Interviewer: The target is an ACB domain-containing protein from leotiomyceta.

Target sequence: MPVPKTPEFEAAVVASRKLVSKPSDDELLEMYALFKQGTQDPPFEEAPKPGTFDFKGKYKHSSWKKLVDEGLSPEDAQIKYVELIEKLKEKYGYDEGKEPEQVGGK

Starting nanobody: DVQLQASGGGSVQAGGSLRLSCVASQNIDDFIFMGWYRQVPGSQRERVALIIDDWPEYAGSVEGRFTISRDNAKNSIYLQMNNLKPEDSAVYYCRARDSREYWGQGTQVTVSS

This is the structural model for those sequences.
Amino acid sequence: MPVPKTPEFEAAVVASRKLVSKPSDDELLEMYALFKQGTQDPPFEEAPKPGTFDFKGKYKHSSWKKLVDEGLSPEDAQIKYVELIEKLKEKYGYDEGKEPEQVGGK
Amino acid sequence: DVQLQASGGGSVQAGGSLRLSCVASQNIDDFIFMGWYRQVPGSQRERVALIIDDWPEYAGSVEGRFTISRDNAKNSIYLQMNNLKPEDSAVYYCRARDSREYWGQGTQVTVSS
């Protein structure tokens, strides 16, 4: 059963799209893992598993599996996602007023 | 060696739609993620959208207008671009990541006002 998104989590998802600079690949994987654990759609055990020599799947799988092995609840994963996005806003800059046409693009 | 072939660019009027395609030379499940980036002359390349498995992420400027998708059977990702605006004009690049980084050639999108 999918986990409901808190208002804070939904706002963080929107904010992640307004970063001024691009997050690193590792930061994107961290965002991915927290999002998947926080929403459970699907749960980790129902998600496709990588093959033995699948470095890509192994990389993504181990990031998410780490959270599962730590016993991170979906609710706490959503909180950690919000915290991560706040750190990324500080690190990379954030354009809270960014709209395609209305704010910047006249 | 990994090759990415981007296509689907062109010229459209503002409000129009285009669909970009990127075909990989290998199974796209082997990549950590794939995505679309764009660049206007004189600017740095910016992320437009990326997809990790079935988890999409979009730049705020395209949220609600663009949709990234993937078709594993065709080793492809797509970018459906709706309600195009002149500021969406750019060269669009496909990117894939595993232990290494791969870029396709660009495809030009031009949106006339």

Designer: All structures and changes in binding here are computed predictions, and none is confirmed by measurement.

Interviewer: Numbering sequentially along each chain, the first round makes Tyr58→Phe in the binder's CDR2 and Arg97→Leu in CDR3. Is this predicted to be the better binder?

Designer: No, it is predicted to be worse. The substitutions remove a hydroxyl and a positive charge, but neither version has a reliable pose, so contacts cannot explain the loss. The starting sequence remains the working design.

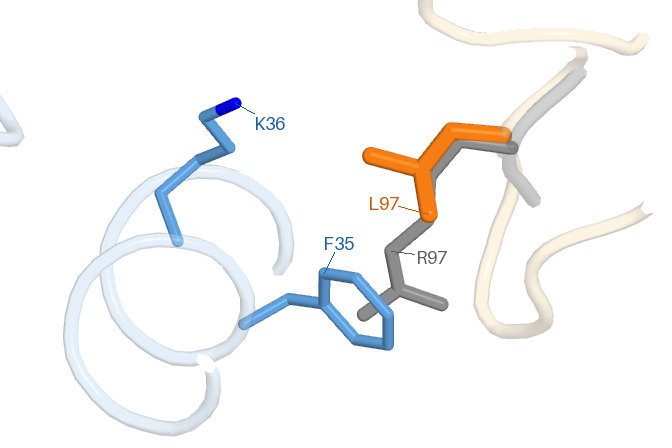
Arg97→Leu near target Phe35 and Lys36, with the old binder overlaid on the new pose, the old side chain gray, the new one orange and target residues blue. The close-ups each come from a single predicted structure, whose polar contacts are dashed; some don't hold up in repeat predictions, and the text doesn't count them.

Interviewer: Are Phe31→Glu in CDR1 and Asp53→Val in CDR2 an improvement or a regression?

Designer: A predicted regression. One loop trades an aromatic ring for a charge, and the other trades a charge for a branched hydrocarbon. The binder's placement is still uncertain and I cannot separate the two effects. Both are dropped.

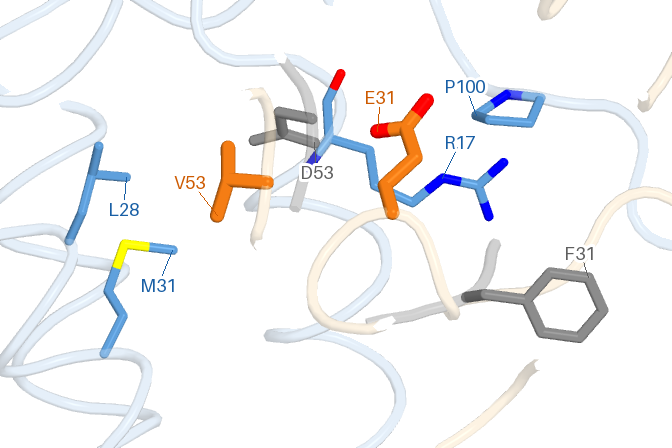
Phe31→Glu and Asp53→Val, with the old binder overlaid on the new pose, beside target Arg17, Leu28, Met31 and Pro100.

Interviewer: Characterise the effect of Asp29→Leu in CDR1 with Glu57→His in CDR2.

Designer: Strongly favourable: predicted binding improves greatly, and a credible pose emerges. The binder's Leu29 brushes target Pro50, Gly51 and Lys60, while its His57 rests against target Leu28. Shedding two negative charges may make it easier to approach these partly nonpolar surfaces, though neither substitution can take the credit alone. Both enter the working design.

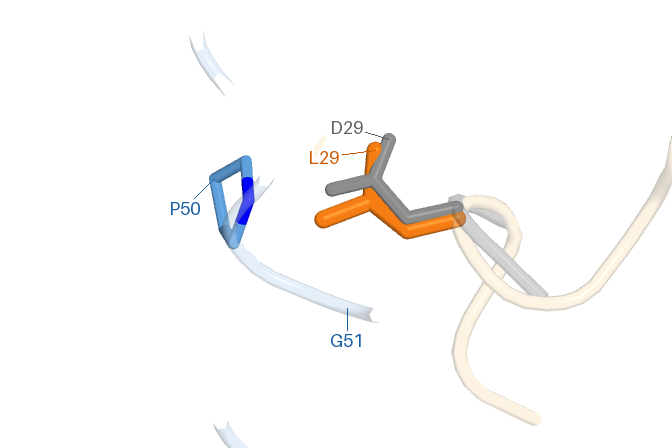
Asp29→Leu beside target Pro50 and Gly51, with the old binder overlaid on the new pose.

Interviewer: Arg97→Lys in CDR3: gain, loss or wash?

Designer: A predicted wash. The binder's Arg97 forms a salt bridge with target Asp25, whereas lysine finds no lasting partner and the pose moves. That bridge appears dispensable, or perhaps the movement compensates for it. Arginine stays.

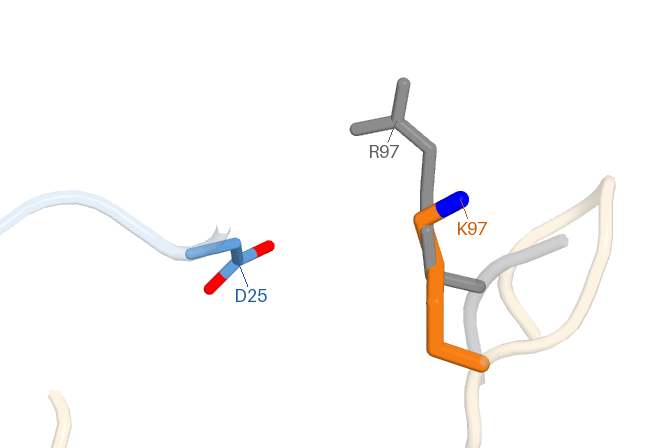
Arg97→Lys with target Asp25.

Interviewer: After Asp54→Tyr in CDR2, is the binder expected to attach better?

Designer: No, it is expected to attach far less well. The binder's Asp54 pairs with target Lys36, and with tyrosine there is no longer a dependable pose. A bulky neutral ring is probably a poor replacement for a small carboxylate facing a positive charge. Asp54 is retained.

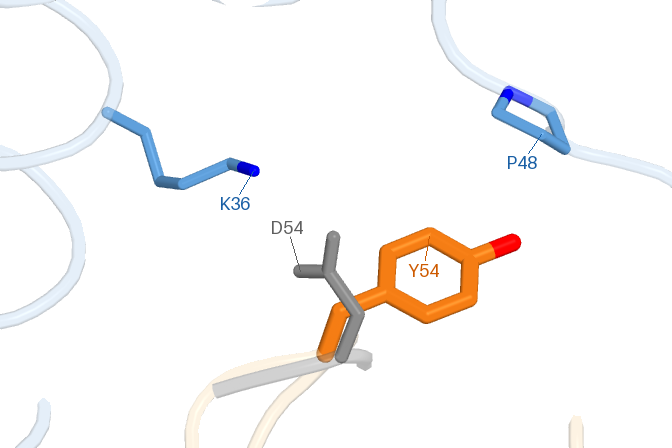
Asp54→Tyr overlaid on the earlier pose, near target Lys36 and Pro48.

Interviewer: Do Asp30→Asn in CDR1 and Trp55→Phe in CDR2 give a better predicted binder?

Designer: No, a much worse one. Beforehand, the binder's Asp30 only grazes target Lys60, while its Trp55 lies against target Met31, Tyr32 and Phe35. Afterwards the binder cannot be placed with confidence. I suspect the smaller ring, given how much tryptophan touches, but this round also removes a charge and cannot distinguish the two. Neither is kept.

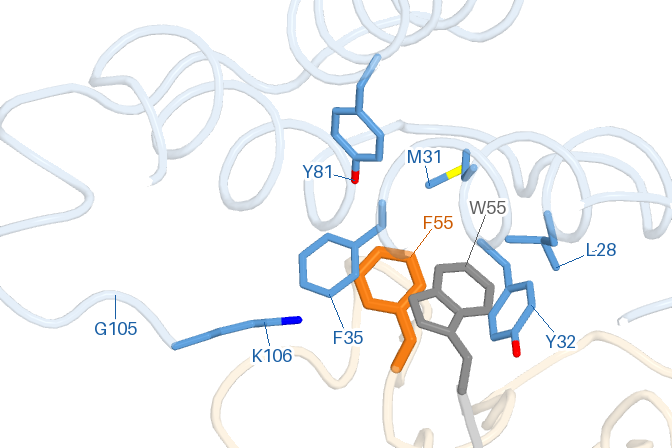
Trp55→Phe, with target residues including Leu28, Met31, Tyr32 and Phe35.

Interviewer: Is Ala59→Glu in CDR2 an improvement or a regression over the working design?

Designer: An improvement, by prediction. Alanine hardly reaches target Lys22, while the longer glutamate lies against it. The extra reach probably helps, and so may a negative charge near lysine, although the modelled contact is packing rather than a salt bridge. Glu59 is carried forward.

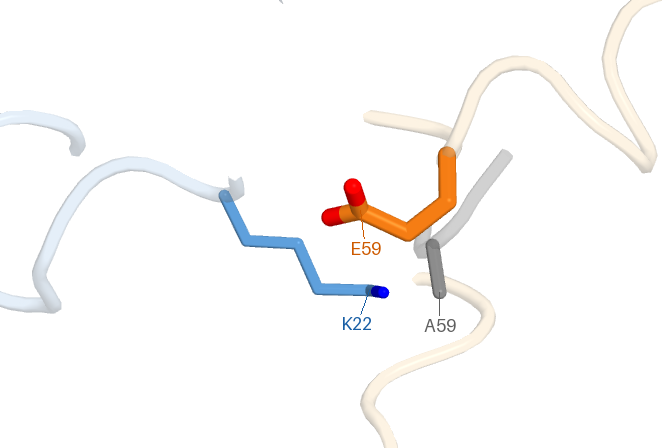
Ala59→Glu beside target Lys22.

Interviewer: With Glu59 in place, what is the effect of Arg97→Lys?

Designer: Neutral: predicted binding is essentially unaltered. The binder's Arg97 now only skims target Asp25, and lysine again holds no consistent contact. Two similar results suggest that the choice between these basic side chains matters little. The working design is unchanged.

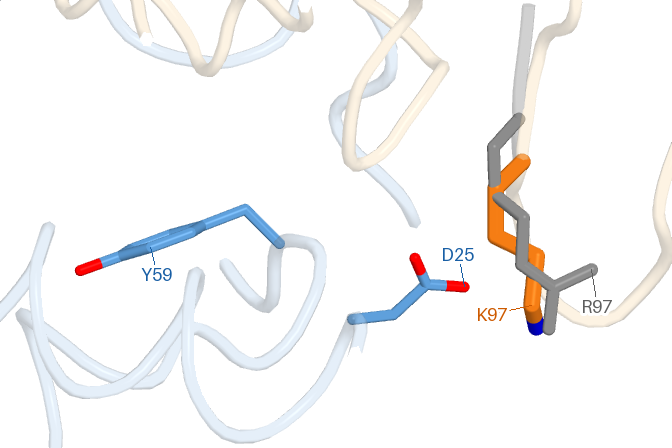
Arg97→Lys with target Asp25 and Tyr59.

Interviewer: Trp55→Phe on its own: gain, loss or wash?

Designer: A large predicted loss. Where tryptophan spans target Met31, Tyr32 and Phe35, phenylalanine keeps only Tyr32. The pose shifts, and the binder's Asp54 loses its salt bridge to target Lys36. A new bridge from binder Arg97 to target Asp26 does not make up for it.

So this substitution is damaging even without Asp30→Asn. I infer that tryptophan's double ring both covers the hydrophobic patch and holds the neighbouring aspartate in position. Trp55 stays.

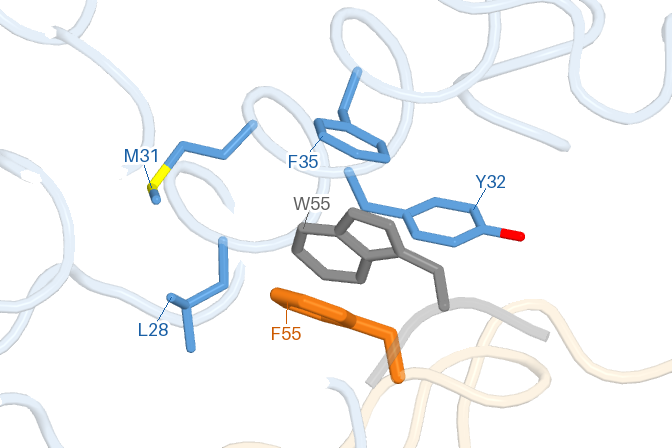
Trp55→Phe among target Leu28, Met31, Tyr32 and Phe35.

Interviewer: Does the binder attach better after Asp54→Ser?

Designer: No, it is predicted to attach less well. The salt bridge to target Lys36 dwindles to a glancing contact. Serine is small and polar, which may be why it costs less than tyrosine did, but it cannot supply the charge. The working design keeps aspartate.

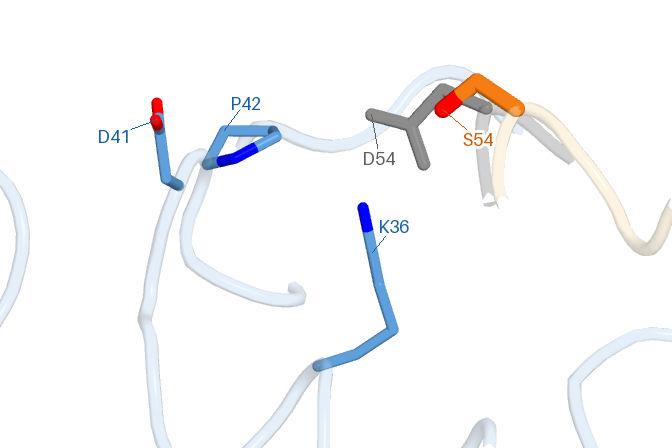
Asp54→Ser near target Lys36, Asp41 and Pro42.

Interviewer: Is the Asp53→Ile variant, in CDR2, predicted to be the better binder?

Designer: No, far worse. The binder's Asp53 both hydrogen-bonds to target Tyr32 and packs against it. Isoleucine's side chain cannot make that bond, and the variant has no trustworthy pose. The position seems to need a polar partner for the tyrosine. The earlier loss with valine is compatible with that, though it came with a second substitution. Asp53 remains.

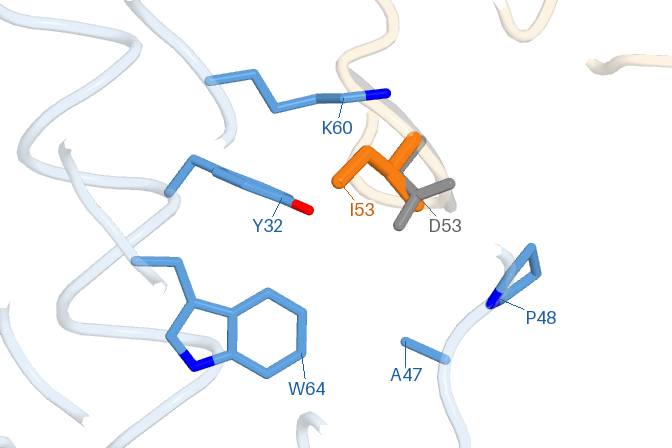
Asp53→Ile overlaid on the earlier pose, with target Tyr32, Ala47, Pro48, Lys60 and Trp64.

Interviewer: Is Ser99→Thr in CDR3 an improvement or a regression?

Designer: Neither; it is predicted to perform on par. Neither side chain keeps in touch with the target, so the added methyl group presumably has little to gain or disturb. Serine stays.

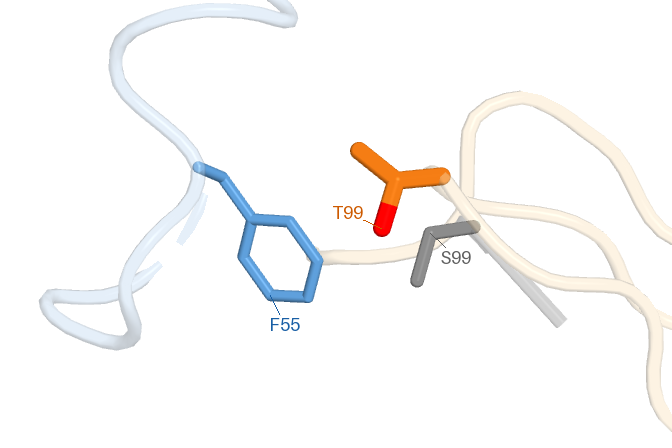
Ser99→Thr with target Phe55.

Interviewer: How would you characterise Tyr58→Leu in CDR2?

Designer: Favourable: modelled binding improves. The contacts do not explain it, since neither tyrosine nor leucine engages the target steadily. The position lies between the binder's His57 and Glu59, which both touch the target, so an effect on loop shape is conceivable, but that is a guess. Leu58 joins the working design.

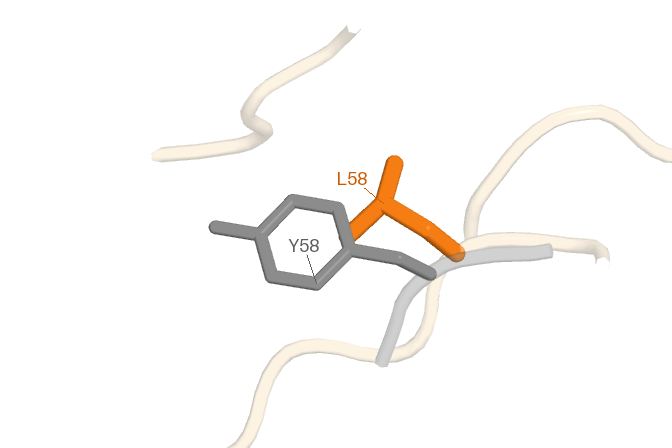
Tyr58→Leu, with no target residue close enough to be drawn.

Interviewer: Leu29→Phe in CDR1 with Arg95→Tyr in CDR3: gain, loss or wash?

Designer: A heavy predicted loss. In the working design, the binder's Leu29 has a backbone hydrogen bond with target Lys58, and its Arg95 has a salt bridge with target Asp25. Phenylalanine instead leans on target Pro48, Lys49 and Pro50, while tyrosine scarcely meets Asp25. The new packing apparently cannot repay the two lost polar interactions, though I cannot divide the cost between the substitutions. Both are set aside.

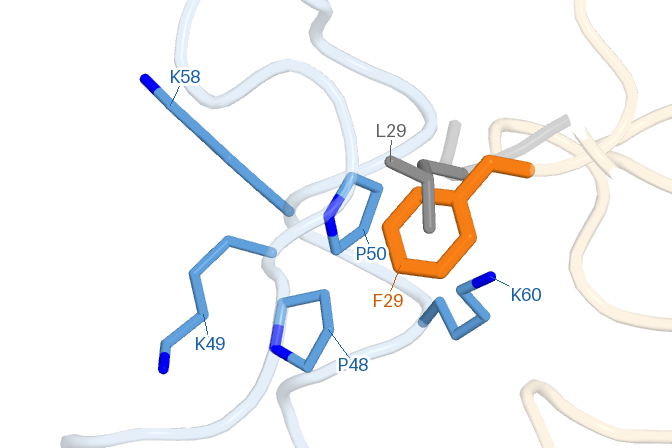
Leu29→Phe with target Pro48, Lys49, Pro50, Lys58 and Lys60.

Interviewer: After Asp54→Leu, is attachment expected to be better?

Designer: No, it is expected to be far weaker. Leucine is close to aspartate in shape but cannot pair with target Lys36, and the pose becomes unreliable. Tyrosine, serine and leucine all do worse here, which points to the charge as the key feature, with larger, more hydrophobic replacements costing most. Asp54 is kept.

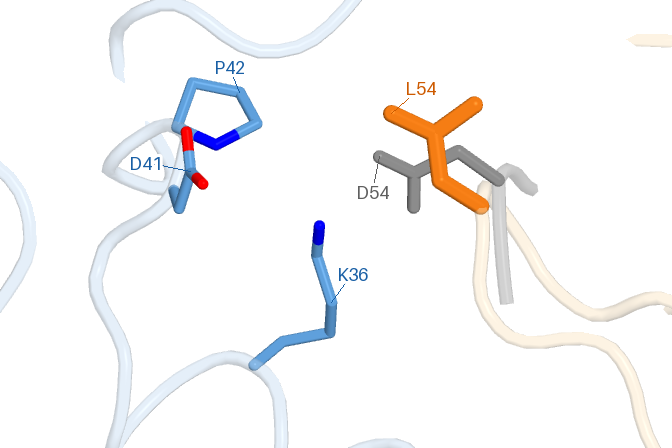
Asp54→Leu overlaid on the earlier pose, near target Lys36, Asp41 and Pro42.

Interviewer: Do Leu29→Lys in CDR1 and Ile52→Thr in CDR2 make a better predicted binder?

Designer: No, a far worse one. The working design has the backbone hydrogen bond between binder Leu29 and target Lys58, and its Ile52 sits against the target's own Leu29 and Tyr32. The variant has no convincing pose. Lysine may be repelled by the target's lysine-rich stretch, and threonine offers less hydrophobic surface than isoleucine. Either or both could be responsible, and neither is adopted.

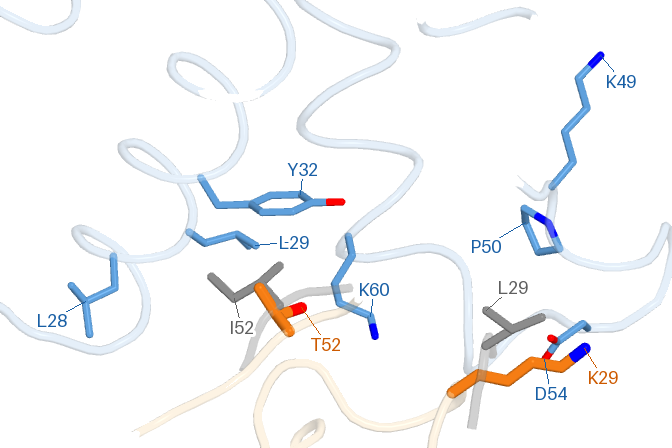
Leu29→Lys and Ile52→Thr, with target residues including Leu29, Tyr32, Lys49, Pro50 and Lys60.

Interviewer: Which design comes out best overall?

Designer: The one carrying Asp29→Leu, Glu57→His, Tyr58→Leu and Ala59→Glu. It is predicted to bind far better than the start, with moderate confidence in the modelled interface.

Final sequence: DVQLQASGGGSVQAGGSLRLSCVASQNILDFIFMGWYRQVPGSQRERVALIIDDWPHLEGSVEGRFTISRDNAKNSIYLQMNNLKPEDSAVYYCRARDSREYWGQGTQVTVSS

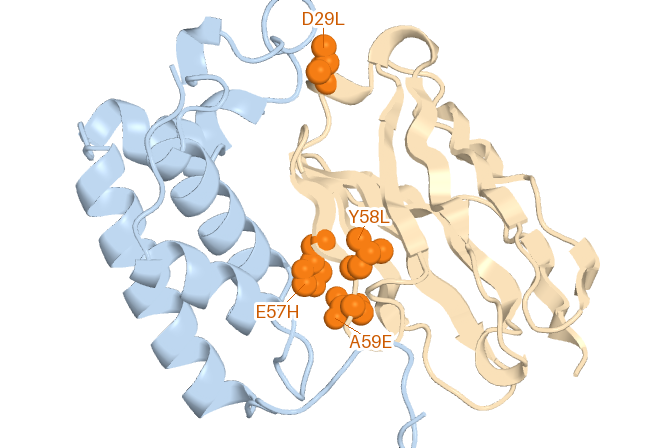
The whole final complex, with the target pale blue, the binder pale orange and the side chains that differ from the start as orange spheres.

Interviewer: What does this target want from a binder?

Designer: The predictions favour hydrophobic packing on its helical face, supported by matched charges. The clearest evidence is in the binder's CDR2. Position 55 wants the large ring of tryptophan across target Met31, Tyr32 and Phe35. Position 54 wants an acid facing target Lys36. Position 53 suits aspartate, which hydrogen-bonds to target Tyr32 and, in the final model, also pairs with target Lys58. Glutamate is preferred to alanine at 59, beside target Lys22, and leucine to tyrosine at 58, for no visible reason.

Other preferences rest on paired substitutions and are less certain: binder Leu29 by target Lys58, His57 on target Leu28, Ile52 on target Leu29 and Tyr32, and Arg95 opposite target Asp25. The final model also has untested salt bridges from framework Glu46 and Arg47 to target Lys22 and Asp25 respectively, and from CDR3 Asp98 to target Lys56.

Conservative swaps at binder positions 97 and 99 make little predicted difference. What the predictions argue against is shrinking Trp55, removing the charge at 54, or putting a hydrophobic side chain at 53.